# Designing a minibinder for a Cuniculiplasma ABM domain protein

The target, an ABM domain-containing protein from Cuniculiplasma (possibly one domain of it): MIVVENRIRVSKDFRNEFEERFKNRQSNLKKFNGFVRNYILKPTGTDDEYVVMTLWESRKDFDSWTDSADFKESHSMPMPQGSILDRPVLKIHEVIQEI

The starting minibinder, 93 residues long: EEFRLYNAAGGEDFSEEEVREMAEELAERMAERFERKFLEPNEDLDDEELVRRARKYIKDNAKSFFMFVFPFNPNDDVVEYLLELSLRILRRR

Folding the sequences together gives this model.
Amino acid sequence: MIVVENRIRVSKDFRNEFEERFKNRQSNLKKFNGFVRNYILKPTGTDDEYVVMTLWESRKDFDSWTDSADFKESHSMPMPQGSILDRPVLKIHEVIQEI
Amino acid sequence: EEFRLYNAAGGEDFSEEEVREMAEELAERMAERFERKFLEPNEDLDDEELVRRARKYIKDNAKSFFMFVFPFNPNDDVVEYLLELSLRILRRR
Repeated sequence: MIVVENRIRVSKDFRNEFEERFKNRQSNLKKFNGFVRNYILKPTGTDDEYVVMTLWESRKDFDSWTDSADFKESHSMPMPQGSILDRPVLKIHEVIQEI
Repeated sequence: EEFRLYNAAGGEDFSEEEVREMAEELAERMAERFERKFLEPNEDLDDEELVRRARKYIKDNAKSFFMFVFPFNPNDDVVEYLLELSLRILRRR
């Protein structure tokens, strides 16, 4: 099982627009083989970093999703100019323990 | 020739060097994805066929994957740079 994290610092003025991007995405993900869970993590303090966290049973399952027509369609809308404060970070980790 | 790497949404928010580094990071990931999908199961493909498959795969998927990680539109120069870098990495293995 892998965890894919997109760490994105979003300007406070654009938080609602950023969050709206994900309202229908989870229902589309559920149809893909190997999808486990998706979390959209909002910063709680003075930080501006959101984390889009998606769990897949395998790296192959994640790759199949990102190669799909549904993925291409859902990732055709850019965020507005000035909304992303610095370079986003993508991390992929293997889950070695779950309780 | 000078490489111009921005679009209306992203070009003003990030420097040309930052966008170049974004493309370089994704090229590594695109090469790894191609290896996993095509090279690991098909070790017998010749070099010309591998290049053709890699070019098509990366051209078909690079823009959407870029926008997944970096939510702004890459221009055609960024996409072409990403494609050529991915191919260079694959030729090195």

The site on the target includes a helical stretch bearing R59, D63, T66, D67, F71 and K72, a loop from H75 to P88, and strand residues such as N6 and L90. The binder faces it with its first two helices and nearby loops. All structures and binding outcomes here are computed predictions, with no affinity measurements behind them. Each candidate is made from the best design so far, called the parent sequence, and compared with it.

1. Does R to Y at position 29 reduce the binder's affinity for the target? No, predicted affinity seems steady. In the first helix, the arginine hydrogen-bonds to the backbone of target L90 but lies near the like charge of target R59. Tyrosine gives up both the bond and the repulsion and rests against target L90 and I92, while binder R33 loses its salt bridge to target D63. Gains and losses may cancel, and the parent sequence stays.

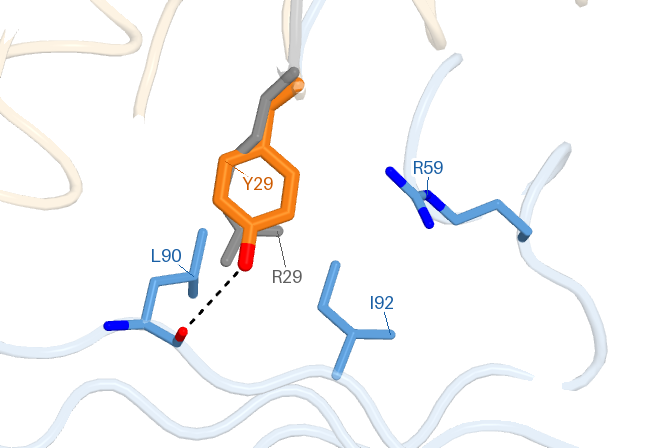
R to Y at position 29 beside target R59, L90 and I92, with the old side chain gray, the new one orange and target residues blue. Throughout, dashed lines are the polar contacts of just the one model drawn; the text counts only contacts that most of the models share.

2. Should I expect F to D at position 14 to boost binding? No, expect a decline. This loop phenylalanine lies against target D86 and R87, whereas aspartate only grazes R87. Binder D13 also loses hold of target Q81 and G82, and binder E25 loses its salt bridge to R87. The ring probably steadies this whole patch, so it is retained.

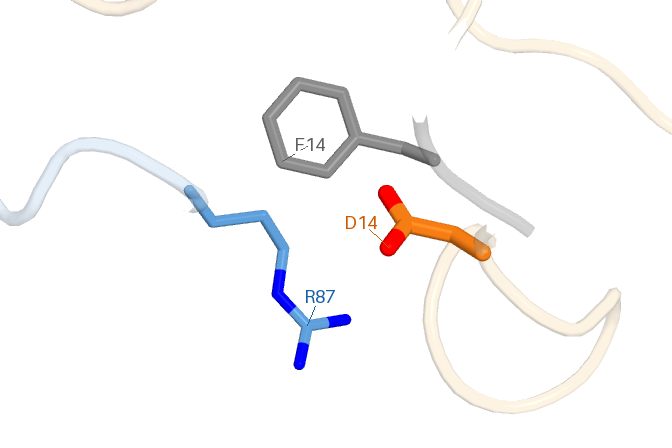
F to D at position 14 near target R87, with the old binder laid onto the new pose.

3. What's the likely effect of R to L at position 33? Likely a large loss in binding. From the first helix, the arginine forms salt bridges with target D63 and D67 and a hydrogen bond with target T66. Leucine can make none of these, which may explain why the candidate has no reliably modelled position on the target. It is dropped.

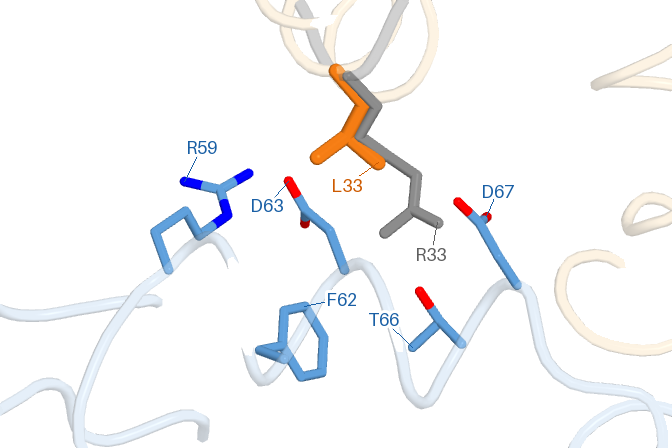
R to L at position 33, laid onto the earlier pose, with target D63, T66 and D67.

4. Does N to L at position 61 reduce affinity? Yes, predicted affinity falls sharply. The asparagine, in the second helix, touches target D67 and hydrogen-bonds to target K72. Leucine is similar in size, but its nonpolar tip seems ill suited to these charged neighbors. The modelled complex becomes uncertain, and asparagine stays.

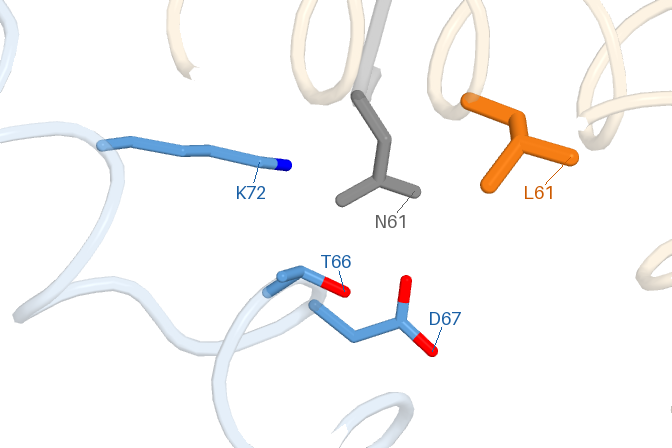
N to L at position 61 with target T66, D67 and K72.

5. Should I expect F to W at position 72 to boost binding? No, expect essentially no change. The loop phenylalanine only brushes target P78, and tryptophan finds no lasting partner. Binder D13 loses its contacts with target Q81 and G82 at no evident cost. A larger ring seems to add nothing here and is not adopted.

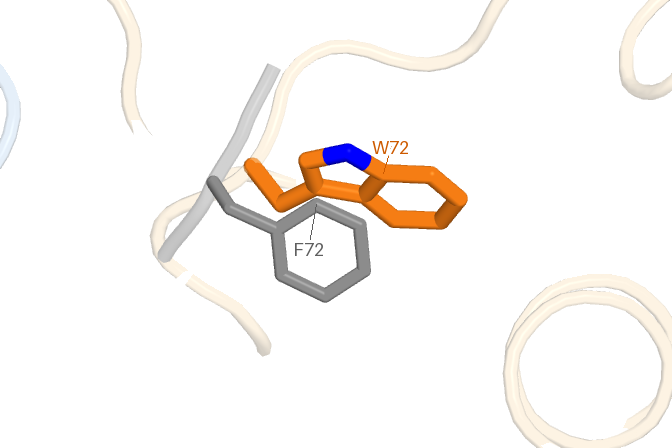
F to W at position 72, with the old binder laid onto the new pose and no target residue close enough to draw.

6. What's the likely effect of M to V at position 67? Likely a steep loss in binding. The methionine reaches from the second helix along the target loop, touching H75, S76, M77 and P78. Valine is short, branched and less suited to a helix, and probably cannot follow that surface. No dependable binding arrangement emerges, so methionine remains.

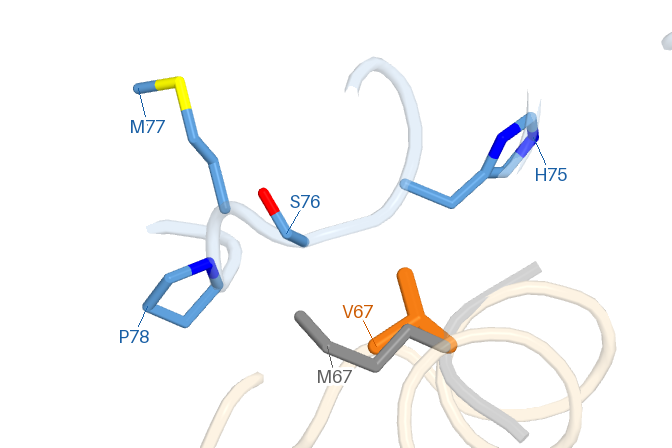
M to V at position 67 with target H75, S76, M77 and P78.

7. Does R to V at position 33 reduce affinity? Yes, computed affinity drops a long way. Like leucine, valine has no charge for target D63 and D67 and no side-chain donor for target T66, and the binder's placement again becomes doubtful. Both results suggest that this acidic patch needs a positive partner. The parent sequence stands.

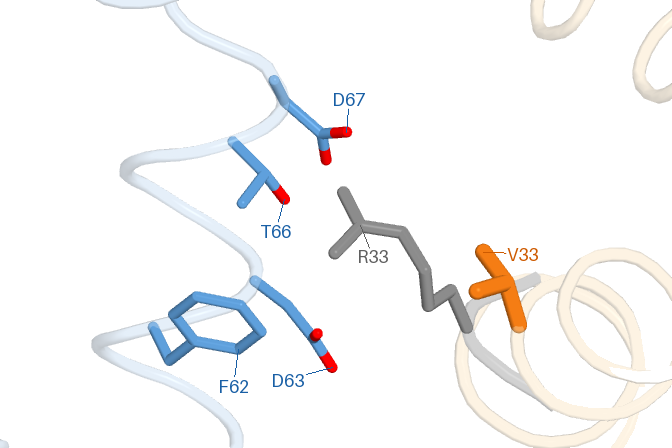
R to V at position 33 with target F62, D63, T66 and D67.

8. Should I expect M to D at position 22, E to Q at position 25 and F to L at position 65 to boost binding together? No, expect a severe decline. In the first helix, binder M22 lies against target R87 and binder E25 pairs with its charge, while F65 in the second helix covers target T66. The replacements shrink the nonpolar surface and remove the charge at position 25, and the complex cannot be modelled with confidence. No single one can be blamed, and none is kept.

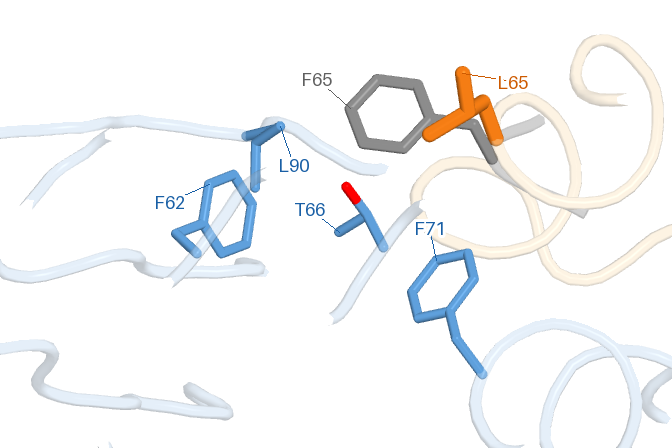
F to L at position 65 with target F62, T66, F71 and L90.

9. What's the likely effect of F to I at position 68? Likely a major loss in binding. This second-helix phenylalanine nestles among target N6, F62, W65, F71, H75 and L90, and its backbone hydrogen-bonds to N6. Isoleucine leaves the binder without a convincing fit and is rejected. Being hydrophobic is apparently not enough, as this aromatic pocket seems to want a broad, flat ring.

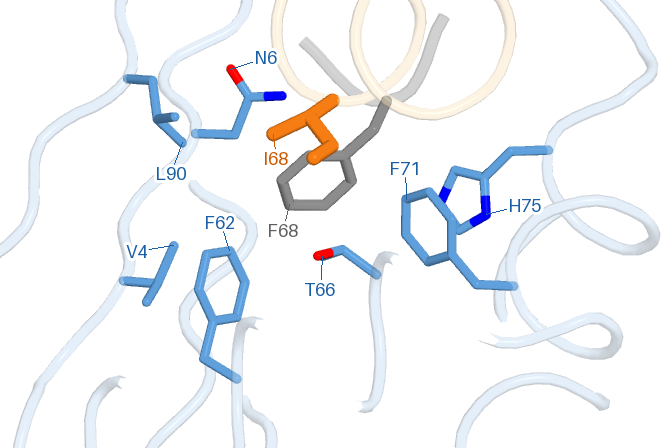
F to I at position 68 with target N6, F62, F71, H75 and L90.

10. Do N to I at position 61, F to H at position 68 and F to L at position 72 together reduce affinity? Yes, predicted affinity is far lower. Isoleucine cannot keep the side-chain hydrogen bond to target K72, and histidine offers the aromatic pocket a smaller, more polar ring. Binder position 72 had little contact to lose. The modelled placement is unreliable and the effects cannot be separated, so all three are discarded.

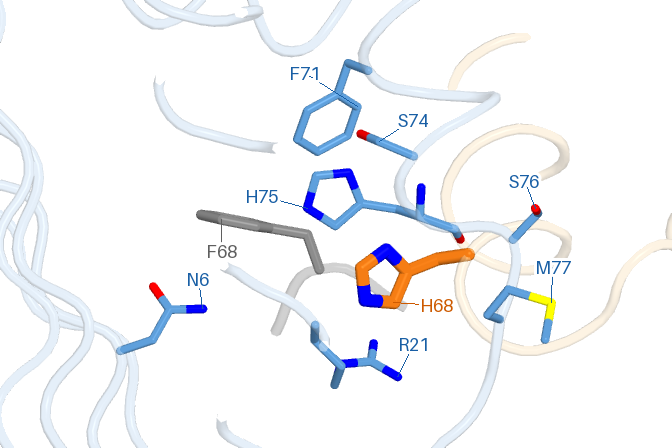
F to H at position 68, laid onto the earlier pose, with target N6, F71 and H75.

11. Should I expect F to K at position 72 to boost binding? No, expect about the same binding. Where phenylalanine skimmed target P78, lysine hydrogen-bonds to the backbone of target M79 and P80. Binder P71 also gains contact with target I8, and binder R33 bonds to the backbone of target D63. Exposed hydrogen bonds may do little more than replace those to water, and the parent sequence is unchanged.

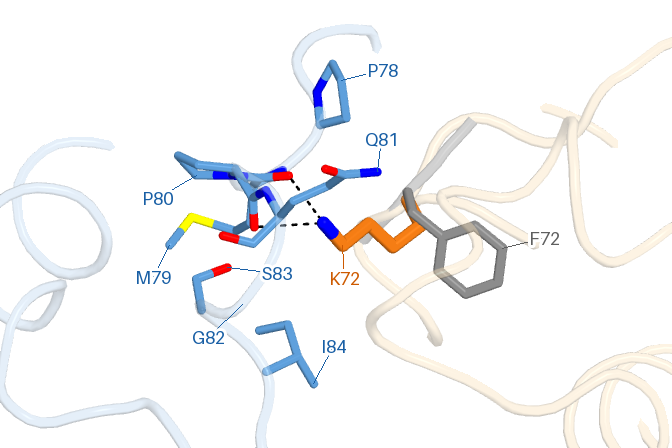
F to K at position 72 beside the target loop from P78 to I84.

12. What's the likely effect of R to Y at position 36? Likely a loss in binding. This first-helix arginine lies against target R59 despite their like charges and forms a salt bridge with target D63. Tyrosine still touches R59 but loses the bridge. Repulsion around R59 eases and binder E32 now pairs with it, yet this apparently does not make up for the lost link to D63. Arginine stays.

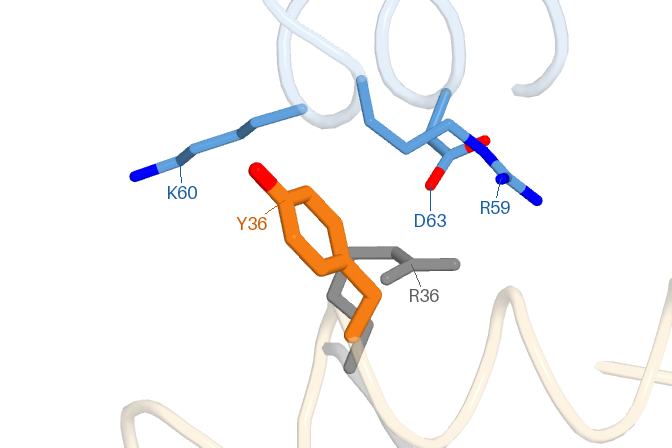
R to Y at position 36 with target R59, K60 and D63.

13. Do E to G at position 21, N to E at position 61 and M to N at position 67 together reduce affinity? Yes, modelled affinity falls greatly. Glycine removes a salt bridge to target R87 and may loosen the first helix. Glutamate brings negative charge near target D67, and asparagine offers less nonpolar surface to target H75 through P78. Any of these could explain the lack of a trustworthy complex, and none goes forward.

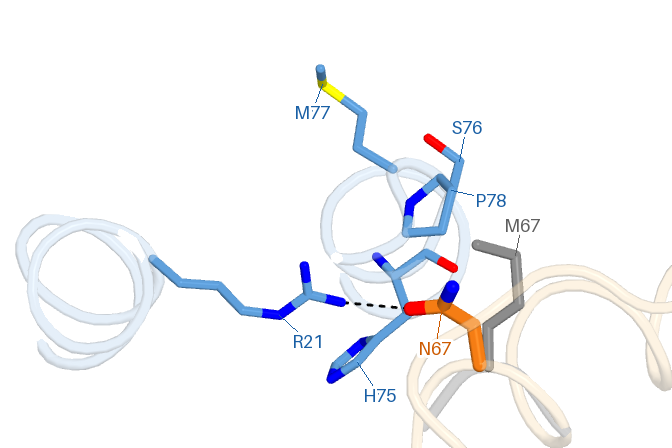
M to N at position 67 with target H75, S76, M77 and P78.

14. Should I expect E to H at position 12, D to S at position 60 and F to Y at position 70 to boost binding together? Yes, a boost is likely. In the early loop, histidine lies against target L85, where glutamate only grazed target Q81. Serine in the second helix keeps the backbone hydrogen bond to target K72, and the loop tyrosine keeps the ring contact with target P88. Binder R29 also no longer crowds target R59. The new contact or the removal of negative charge may help, but the credit belongs to the set, and this candidate becomes the parent sequence.

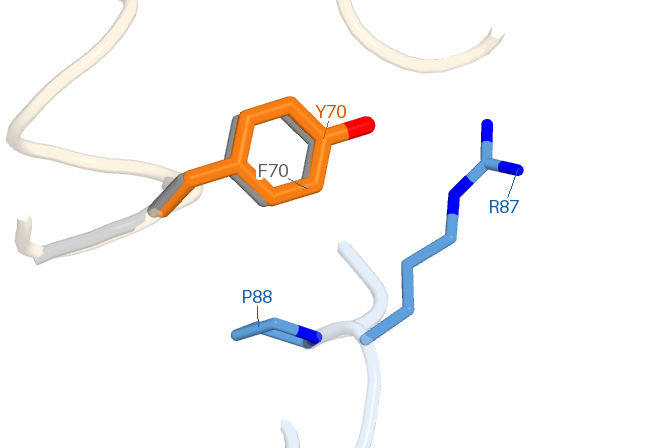
F to Y at position 70 with target R87 and P88.

15. What's the likely effect of R to K at position 33, Y to R at position 57 and F to A at position 68 together? Likely a large loss in binding. Lysine keeps its links to target T66 and D67 but loses the salt bridge to target D63. Arginine in the second helix forms a salt bridge with D67 in place of tyrosine's hydrogen bond and packing. Alanine still bonds to target N6 through its backbone and touches target F71 and H75, but no longer reaches F62, W65 or L90. The emptied pocket is a plausible cause, though it is not isolated here, and the set is dropped.

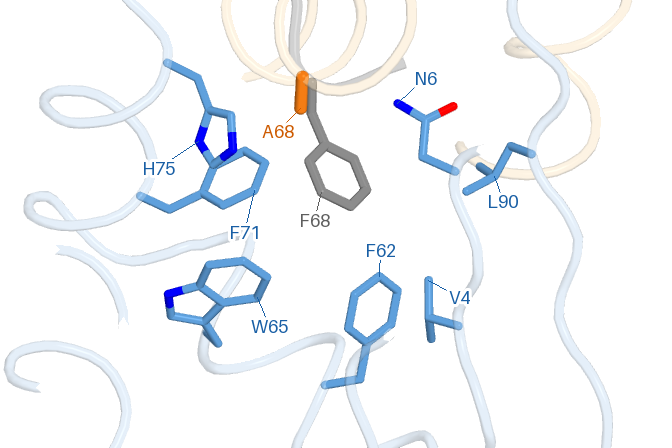
F to A at position 68 with target N6, F62, W65, F71, H75 and L90.

16. Does R to K at position 33, on its own, reduce affinity? No, predicted affinity increases. Lysine keeps the salt bridges to target D63 and D67 and the hydrogen bond to target T66, supplying the charge that leucine and valine lacked. The contacts do not explain its advantage over arginine, since it packs less against D63 and binder R29 again approaches target R59. This candidate becomes the parent sequence, and its result suggests that the previous loss came from the other replacements.

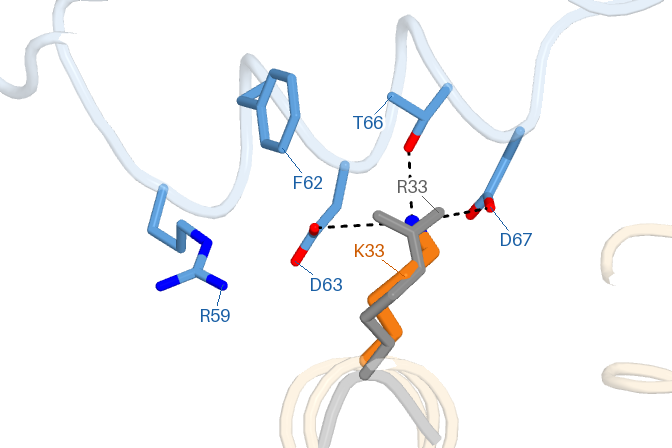
R to K at position 33 with target R59, D63, T66 and D67.

17. Should I expect D to E at position 47, P to Q at position 71 and S to V at position 86 to boost binding together? No, expect no real change. Positions 47 and 86, in the second and third helices, have no stable contact with the target before or after. The loop glutamine trades proline's packing and backbone hydrogen bond with target M79 for contact with target I8 and I84. The exchange looks roughly even, and the parent sequence is retained.

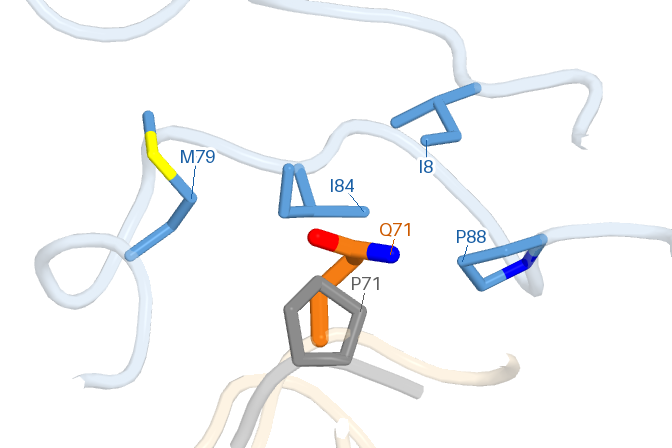
P to Q at position 71 with target I8, M79, I84 and P88.

18. What's the likely effect of E to V at position 35? Likely a heavy loss in binding. This first-helix glutamate has no regular partner on the target, so lost contacts do not explain why the modelled complex becomes uncertain. Valine is a poorer helix former and might disturb the helix carrying binder K33, R36 and K37. Glutamate stays.

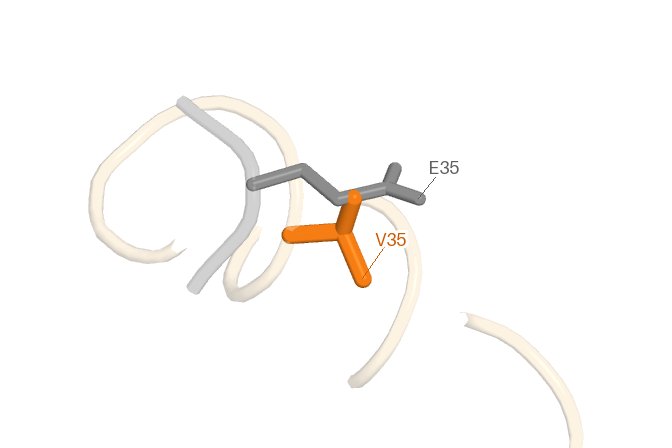
E to V at position 35, laid onto the earlier pose, with no target residue close enough to draw.

19. Does P to Q at position 71, on its own, reduce affinity? No, computed affinity seems steady. This time glutamine keeps both the packing and the backbone hydrogen bond with target M79, and adds contact with target I8 and I84. The extra contacts bring no clear benefit, perhaps because proline's rigidity is lost. The replacement is not carried forward.

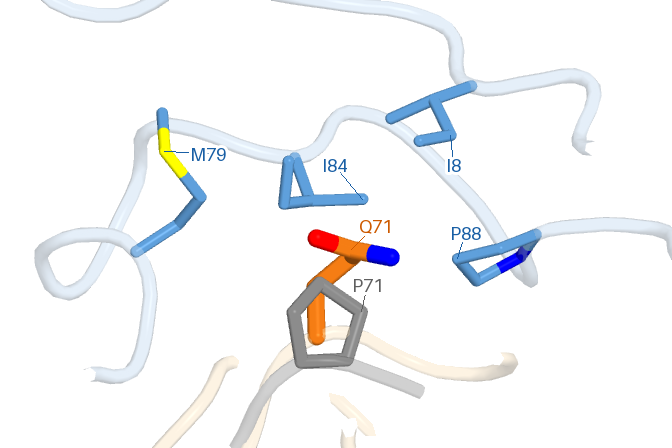
P to Q at position 71 with target I8, M79, I84 and P88.

The best design overall is candidate 16: EEFRLYNAAGGHDFSEEEVREMAEELAERMAEKFERKFLEPNEDLDDEELVRRARKYIKSNAKSFFMFVYPFNPNDDVVEYLLELSLRILRRR

It carries E to H at position 12, R to K at position 33, D to S at position 60 and F to Y at position 70. Its interface is modelled with confidence, and it is predicted to bind far better than the starting design.

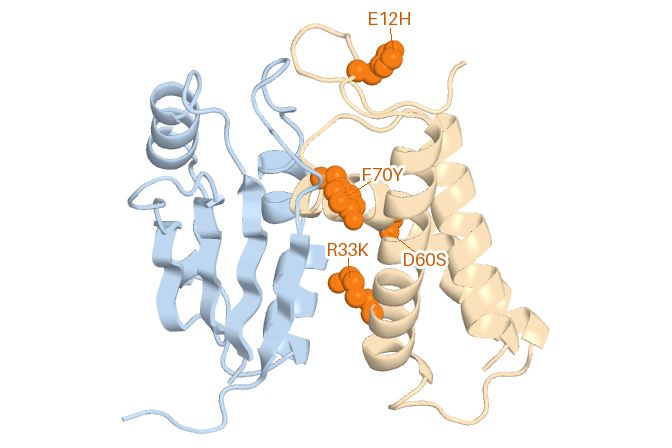
The final complex, with the target pale blue, the binder pale orange and side chains that differ from the start as orange spheres.

What does this target want from a binder? The predictions favor phenylalanine at binder position 68 for the aromatic pocket, a long, flexible methionine at 67 along target H75 to P78, and a polar asparagine at 61 beside target K72. They favor positive charge facing target D63 and D67, with lysine preferred at binder position 33 and arginine retained at 36. Around target R87, they favor keeping the ring of binder F14, with less direct support for binder E21, M22 and E25. Binder H12, S60 and Y70 are favored as a group.

Binder positions 29, 71 and 72 tolerate the single replacements tried, without predicted gain. The predictions argue against nonpolar side chains at 33 and 61, smaller ones at 14, 67 and 68, and valine at 35, even though that position makes no steady contact with the target.